Scientist: The site on holo-[acyl-carrier-protein] synthase is a sheet whose hydrophobic side chains lie among hydroxyls, charges and exposed backbone. How does a binder cover the greasy parts while satisfying the polar ones? We start from an 84-residue minibinder.

Target: MENIGIDLVEIKKIKKIGKDILAARILSSEEHQIYQIIQNPQSQLTFLAGRWASKEALFKAFQTPQKIDPTCQNYCNWSILNDKKGAPYVKNNTCTTFFNPILISITHTDNYALALVIVKKLPQSTS

Starting binder: NDLDAEEKRIAEILADMLAKAVSKVEGYTEFLSIKMKMEEKDGDKYLYITLKMKNDDGDKITAYVEVNLDDGDAEIEIEEDDDN

Structure prediction before any mutation:
Amino acid sequence: MENIGIDLVEIKKIKKIGKDILAARILSSEEHQIYQIIQNPQSQLTFLAGRWASKEALFKAFQTPQKIDPTCQNYCNWSILNDKKGAPYVKNNTCTTFFNPILISITHTDNYALALVIVKKLPQSTS
Amino acid sequence: NDLDAEEKRIAEILADMLAKAVSKVEGYTEFLSIKMKMEEKDGDKYLYITLKMKNDDGDKITAYVEVNLDDGDAEIEIEEDDDN
């Protein structure tokens, strides 16, 4: 049984909220380090849109209540990072319990970002 | 045009298409990879998903999902990754 989440973000909404306001609300420390070195304003918007969509999709895919620090439990505790091949992956910075593997895909146009998250169910063999 | 309503409709369409893929190929429960590409074409948003799955025996399938995100038309094709 798979758990799937999806989220669509309009980049114009980020312009209305304000890039730095949204960044403060949703980005982890690791993501802030990446955001701060992006020079192109449109690339900053795309980065924020992708991370926002990814985290919303992630929370929709999780059906288990999260009992983590309520001040940062939803957004800032999660990092969406890229591996050396550019593929996105998910990391939690405050939970010491490992969860099932998470697949994530992010795509965007000039106007939208879309994220799809699958939380895999991996049985552990004892035999 | 409320983006929240559009997003909910899109999520329902994709969940239904993925559930159909799983039901059509019983035993394929492990997701291996997922790739997406969104394009805007003639004022519509299109989403192309390539999903790879395997069963307990290691047999693999690929599902290709194409969705017009603005009218909800959706198509799925399932291909077995079987060798000769």
């Amino acid at each position: 049984m798979e758990n799937i989440g999806i989220d669509l973000v309009e980049i114009k909404k980020i312009k209305k909220i304000g890039k730095d306001i949204l960044a403060a609300r949703i980005l982890s420390s690791e993501e802030h380090q990446i955001y701060q070195i992006i020079q192109n304003p449109q690339s900053q918007l795309t980065f924020l849109a992708g991370r926002w969509a990814s985290k919303e999709a992630l929370f929709k895919a999780f059906q288990t209540p999260q009992k983590i620090d309520p001040t940062c439990q939803n957004y800032c505790n999660w990092s969406i990072l890229n591996d050396k091949k550019g593929a996105p992956y998910v990391k939690n910075n405050t939970c010491t319990t490992f969860f099932n593997p998470i697949l994530i895909s992010i795509t965007h146009t000039d106007n939208y970002a879309l994220a799809l998250v699958i939380v895999k169910k991996l049985p552990q063999s004892t035999s | 045009n409320d983006l929240d309503a559009e997003e909910k409709r899109i999520a329902e369409i994709l969940a239904d298409m993925l559930a159909k893929a799983v039901s059509k190929v019983e035993g394929y429960t492990e997701f291996l990879s997922i790739k997406m590409k969104m394009e805007e074409k003639d004022g519509d948003k299109y989403l192309y998903i390539t999903l790879k799955m395997k069963n307990d025996d290691g047999d693999k399938i690929t599902a290709y999902v194409e969705v017009n995100l603005d009218d909800g038309d959706a198509e799925i094709e399932i291909e077995e990754d079987d060798d000769n």

Colleague: Every structure here is modelled, and every verdict on binding is a prediction from a computed interface score, not a measurement. The binder faces the target mainly with its first helix and first strand. Each round makes substitutions in the template, the best binder so far.

Scientist: Take I10W/F31Q. Helix residue I10 grazes target I6 and L8. Strand residue F31 rests against target E2 and I118, with a backbone hydrogen bond to K120.

Colleague: Computed binding goes down sharply. No reliable pose emerges, so contacts cannot say which substitution is responsible.

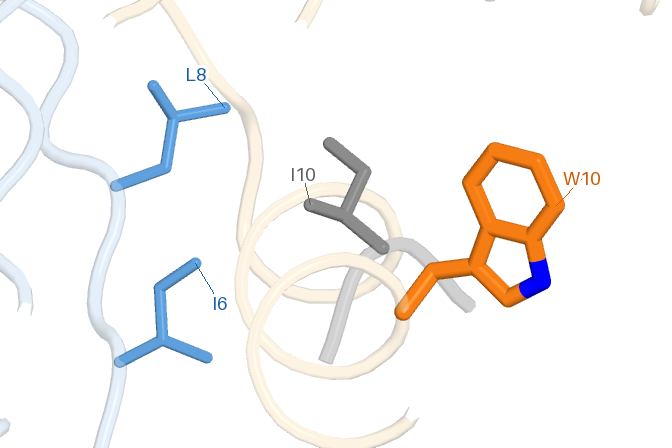
I10W overlaid on the template's pose near target I6 and L8, with the old side chain gray, the new one orange and target residues blue. The close-ups each come from a single predicted structure, whose polar contacts are dashed; only those that persist from model to model count as bonds in the text.

Scientist: What about E30D/E39D, on the first strand? E30 forms a salt bridge with target K120, and E39 brushes target T109.

Colleague: Predicted binding is essentially unchanged, and the template stays. D30 keeps the bridge and D39 has no stable contact, suggesting that shorter acids are tolerated.

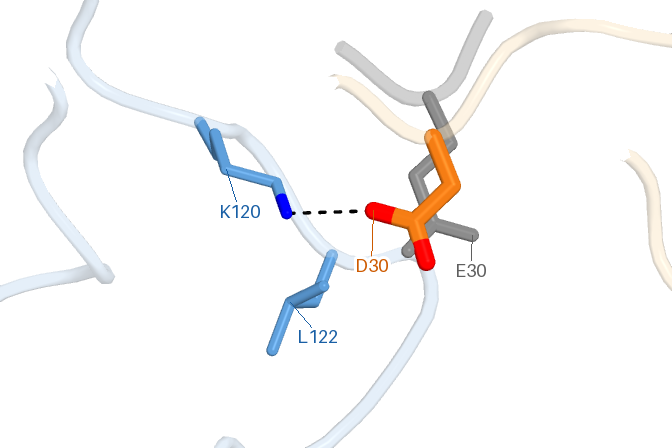
E30D beside target K120 and L122.

Scientist: And L18M/I34W? Helix residue L18 touches target I4, and strand residue I34 touches target L116.

Colleague: The variant is far inferior by the score. M18 still meets I4. W34 spreads over target L103 to S105 and L116 to I118, but binder F31 loses its bond to target K120. The bulky ring may displace the strand.

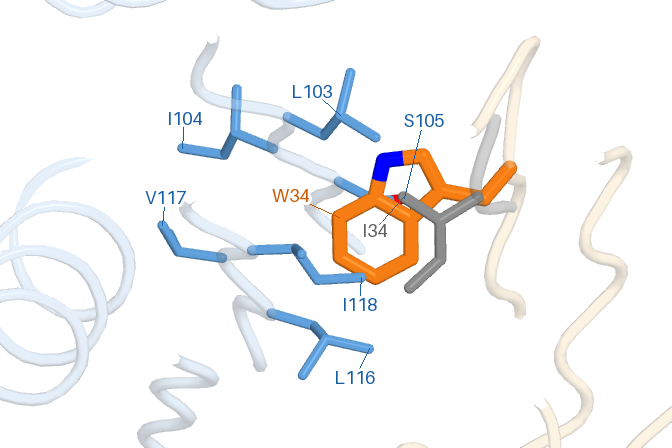
I34W with target L103 to S105 and L116 to I118.

Scientist: S33G/I34Y replaces that same isoleucine, plus S33, which skims target L103.

Colleague: This is expected to reduce affinity greatly. The binder sits differently, and neither new residue holds a contact. Glycine may loosen the strand, or tyrosine may fit poorly.

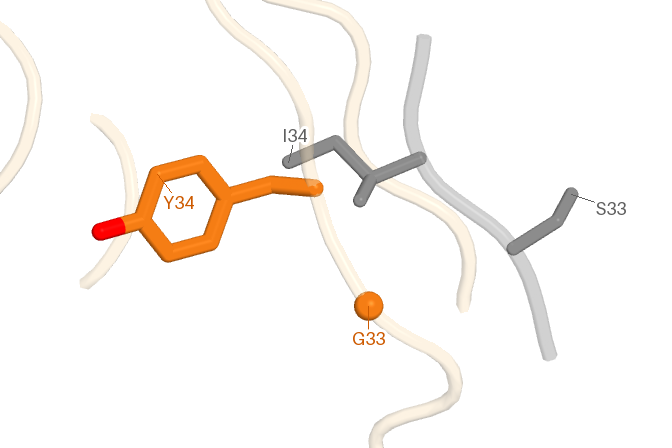
I34Y and S33G, with the old binder overlaid on the new pose.

Scientist: How does L18R/M36L fare? L18 touches target I4, while strand residue M36 lies across target S105, T107 and L114 to L116.

Colleague: It is predicted to bind better and becomes the template. R18 forms a salt bridge with target E2. L36 keeps a backbone bond to target S105 and packing against S105, T107 and L116, and binder I34 gains target L103. The charge pair or leucine's fit could be responsible.

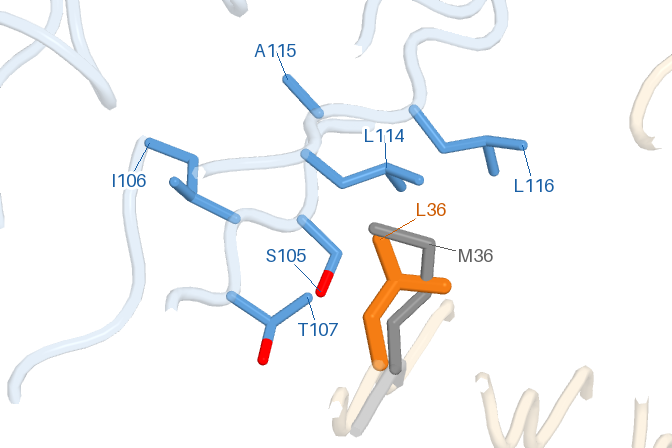
M36L among target S105 to T107 and L114 to L116.

Scientist: Consider L3I/L32E/E39D. Helix residue L3 contacts target L8, while strand residues L32 and E39 only graze target L103 and T109, respectively.

Colleague: The predicted effect is negative. I3 keeps target L8 and adds E10, and the other two remain marginal. These contacts don't explain the decline.

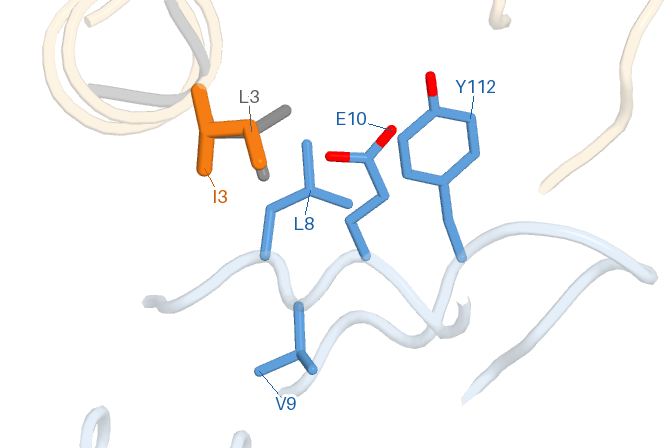
L3I near target L8, V9, E10 and Y112.

Scientist: What of M38H/E39R? E39 is peripheral, while M38 nestles among target L8, T107 to T109 and Y112 to L114.

Colleague: Computed binding goes down steeply. H38 keeps a backbone bond to target T107 and hydrogen-bonds to Y112, but packs only against T109 and Y112. R39 holds no contact, and binder R18 loses its bridge. Methionine's flexible, nonpolar chain probably fills this spot better, though it isn't isolated.

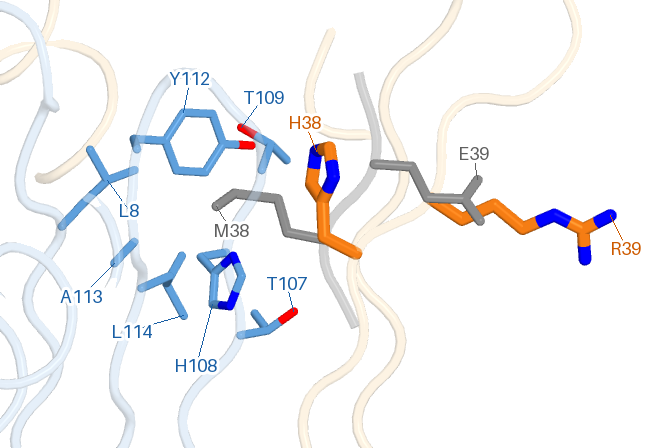
M38H and E39R with target L8, T107 to T109 and Y112 to L114.

Scientist: And E7R/I34H? Helix residue E7 bridges to target K60 and bonds to the backbone of L8, close to the acidic D7. I34 now touches target L103, S105 and L116.

Colleague: It is predicted to bind much worse, with no dependable pose. Charge reversal near K60 or a polar ring on a greasy patch could contribute.

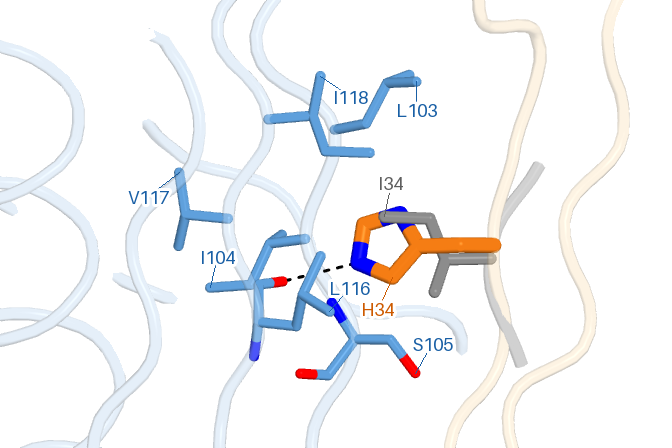
I34H with target L103 to S105 and L116 to I118.

Scientist: Now L14I/L32E. Helix residue L14 leans on target I6, and L32 brushes target L103.

Colleague: Computed binding goes up, making this the template. I14 meets target L116, while E32 stays marginal. Binder I10 gains target L114, and binder F31 gains target I4 and a backbone bond to E2. The benefit may come from these neighbouring adjustments.

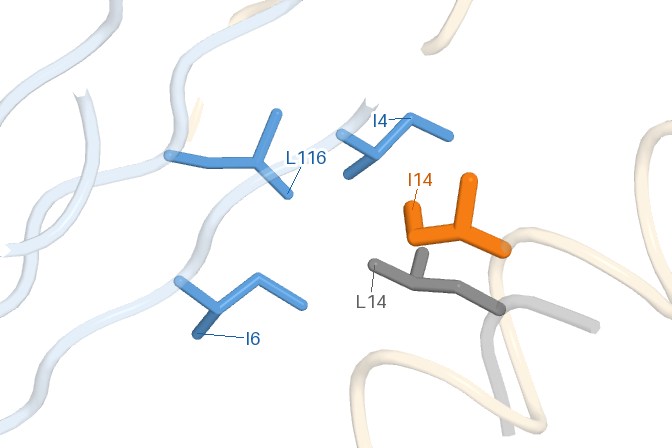
L14I near target I4, I6 and L116.

Scientist: What does E32L/K45D do? E32 skims target L103, and K45, on the second strand, lies against target Y112.

Colleague: The predicted effect is strongly negative. Both new residues scarcely reach the target. Binder F31 loses its bond to target E2, and binder M38 loses target L8. Those indirect losses may matter, but neither substitution can be singled out.

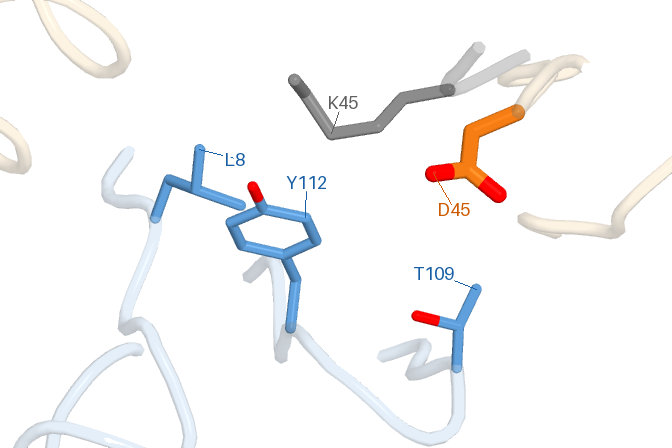
K45D near target L8, T109 and Y112.

Scientist: Take I10T/F31L/E40K. I10 touches target I6 and L114, and F31 covers target E2, I4 and I118. Strand residue E40 hydrogen-bonds to target T109 and N111.

Colleague: By the score it is far inferior, and its placement is uncertain. Shrinking two hydrophobic side chains while reversing a charge plausibly removes too much support.

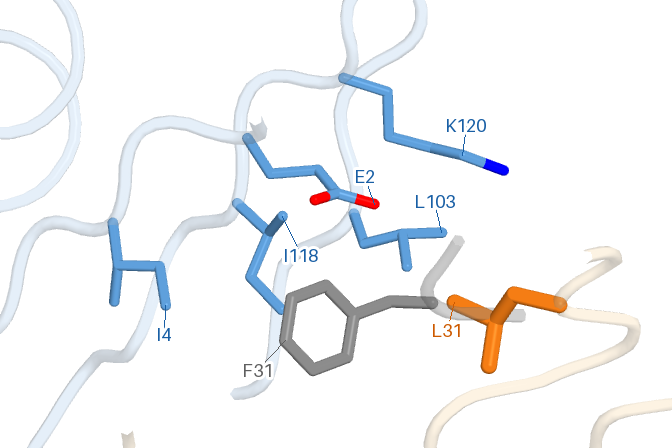
F31L overlaid on the template's pose near target E2, I4, L103, I118 and K120.

Scientist: How about E7L/I34W? E7 bonds to target K60 and the L8 backbone, and I34 rests on target L116.

Colleague: Expect greatly reduced affinity. L7 still lies along target I6 to L8 but cannot make either polar bond. W34 hydrogen-bonds to target S105 and packs more widely, yet binder F31 loses its bond to target E2. Again tryptophan may disturb the strand.

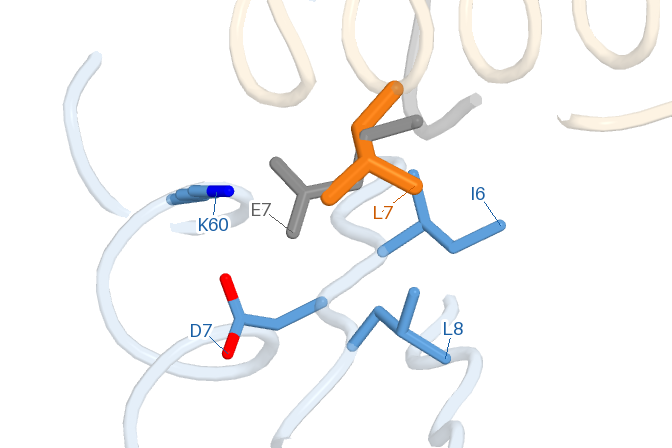
E7L with target I6, D7, L8 and K60.

Scientist: And E7K/F31L? E7 sits between target D7 and K60, while F31 has backbone bonds to target E2 and K120.

Colleague: Computed binding goes far down. K7 pairs with D7 but faces the positive K60. L31 touches target L103 and I118 and keeps the K120 bond, but gives up E2 and I4. Both repulsion and the missing ring may cost something.

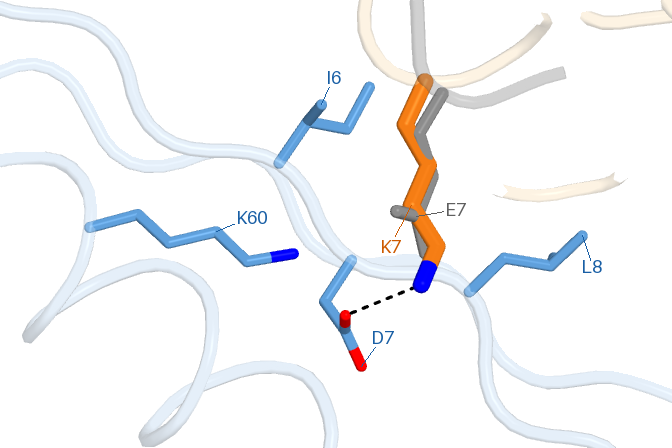
E7K with target I6, D7, L8 and K60.

Scientist: Consider I14L/A21V/K45D. I14 touches target L116, helix residue A21 has no lasting contact, and K45 meets target Y112.

Colleague: This is superior by the score and becomes the template. The pose shifts: L14 contacts target I6 and L114, and binder E6 gains target E10 and a hydrogen bond to Y112. V21 holds no contact and D45 only grazes Y112, so the reseating may be what helps. K45D also appears in a losing round, so its effect may depend on its companions.

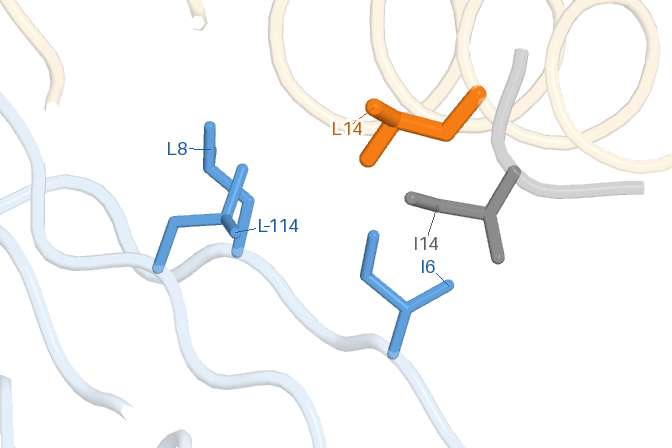
I14L near target I6, L8 and L114, with the old binder overlaid on the new pose.

Scientist: What about E7Y/I10Y? E7 now bridges to target K13 and bonds to the backbone of target E10. I10 touches target L8 and Y112.

Colleague: It is predicted to bind far worse. Y7 hydrogen-bonds to target D7, and Y10 keeps its packing and bonds to target Y112. These apparently cannot replace the glutamate's interactions or binder F31's bond to target E2, which also disappears.

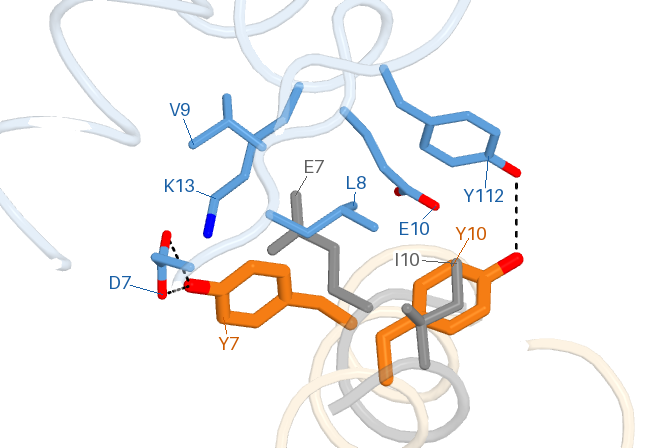
E7Y and I10Y with target D7 to E10, K13 and Y112.

Scientist: And Y28L/E30V/M38I? Loop residue Y28 brushes target M1, and E30 now only skims target E2 and K120. M38 spans target T107 to T109 and Y112 to L114.

Colleague: The predicted effect is negative. L28 and V30 hold no contacts. I38 loses target H108, A113, L114 and the backbone bond to T107. A branched chain may lack methionine's reach.

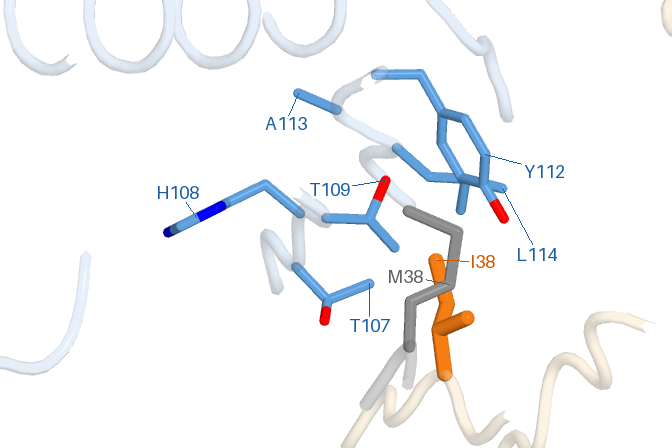
M38I with target T107 to T109 and Y112 to L114.

Scientist: How does E7K/T29Y/L36N fare? E7 pairs with target K13, and strand residue T29 touches target M1 and bonds backbone to backbone with E2. L36 covers target S105, T107 and L114 to L116.

Colleague: It is expected to reduce affinity. K7 pairs with target D7 near K60, and Y29 merely grazes target E2. N36 adds hydrogen bonds to target S105 but leaves L114 to L116. The new polar bonds seemingly fail to repay the lost contacts.

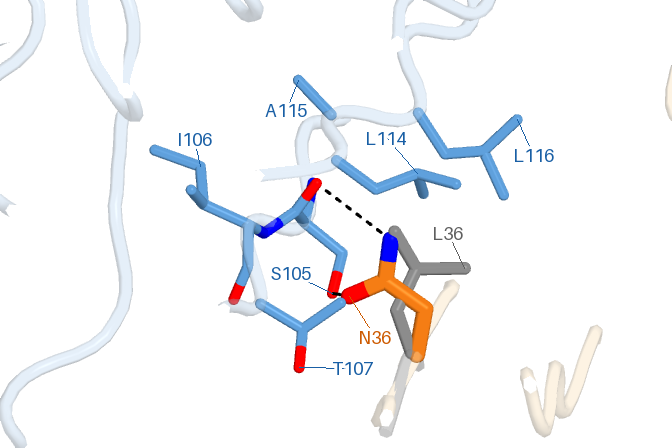
L36N among target S105 to T107 and L114 to L116.

Scientist: Which design is best overall?

Colleague: The template from the I14L/A21V/K45D round, which is predicted to bind far better than the start, with a confidently modelled interface. Its net substitutions are L18R/A21V/L32E/M36L/K45D.

Final binder: NDLDAEEKRIAEILADMRAKVVSKVEGYTEFESIKLKMEEKDGDDYLYITLKMKNDDGDKITAYVEVNLDDGDAEIEIEEDDDN

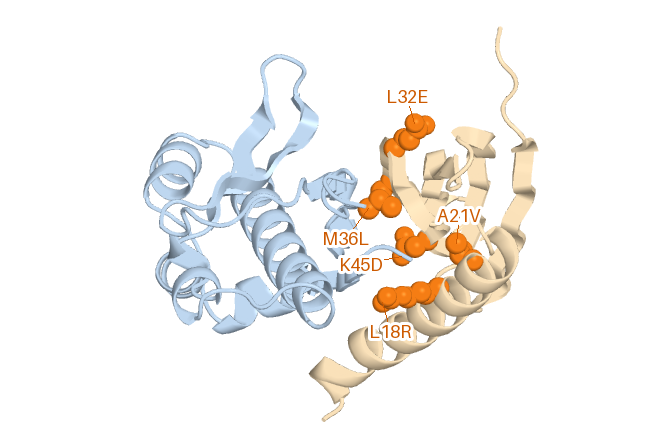
The final complex, with the target pale blue, the binder pale orange and side chains that differ from the start as orange spheres.

Scientist: So what does this target want from a binder?

Colleague: The predictions favor a strand that combines backbone hydrogen bonds with fitted hydrophobic side chains. That means aromatic F31 over target I4 and I118, compact I34 and L36 by target L116, and flexible M38 between target T107 and Y112.

On the helix, they favor aliphatic I10 and L14 over target L8, I6 and L114. Polar residues flank them: binder E6 bonds to target Y112, and binder E7 pairs with a target lysine while bonding to backbone. Binder R18 ends up against target I4, so its earlier salt bridge may be dispensable.

Because substitutions come in groups, these preferences are inferences. Still, the predictions disfavor rings at binder position 34, replacing E7, F31 or M38, and trading hydrophobic cover for extra side-chain hydrogen bonds.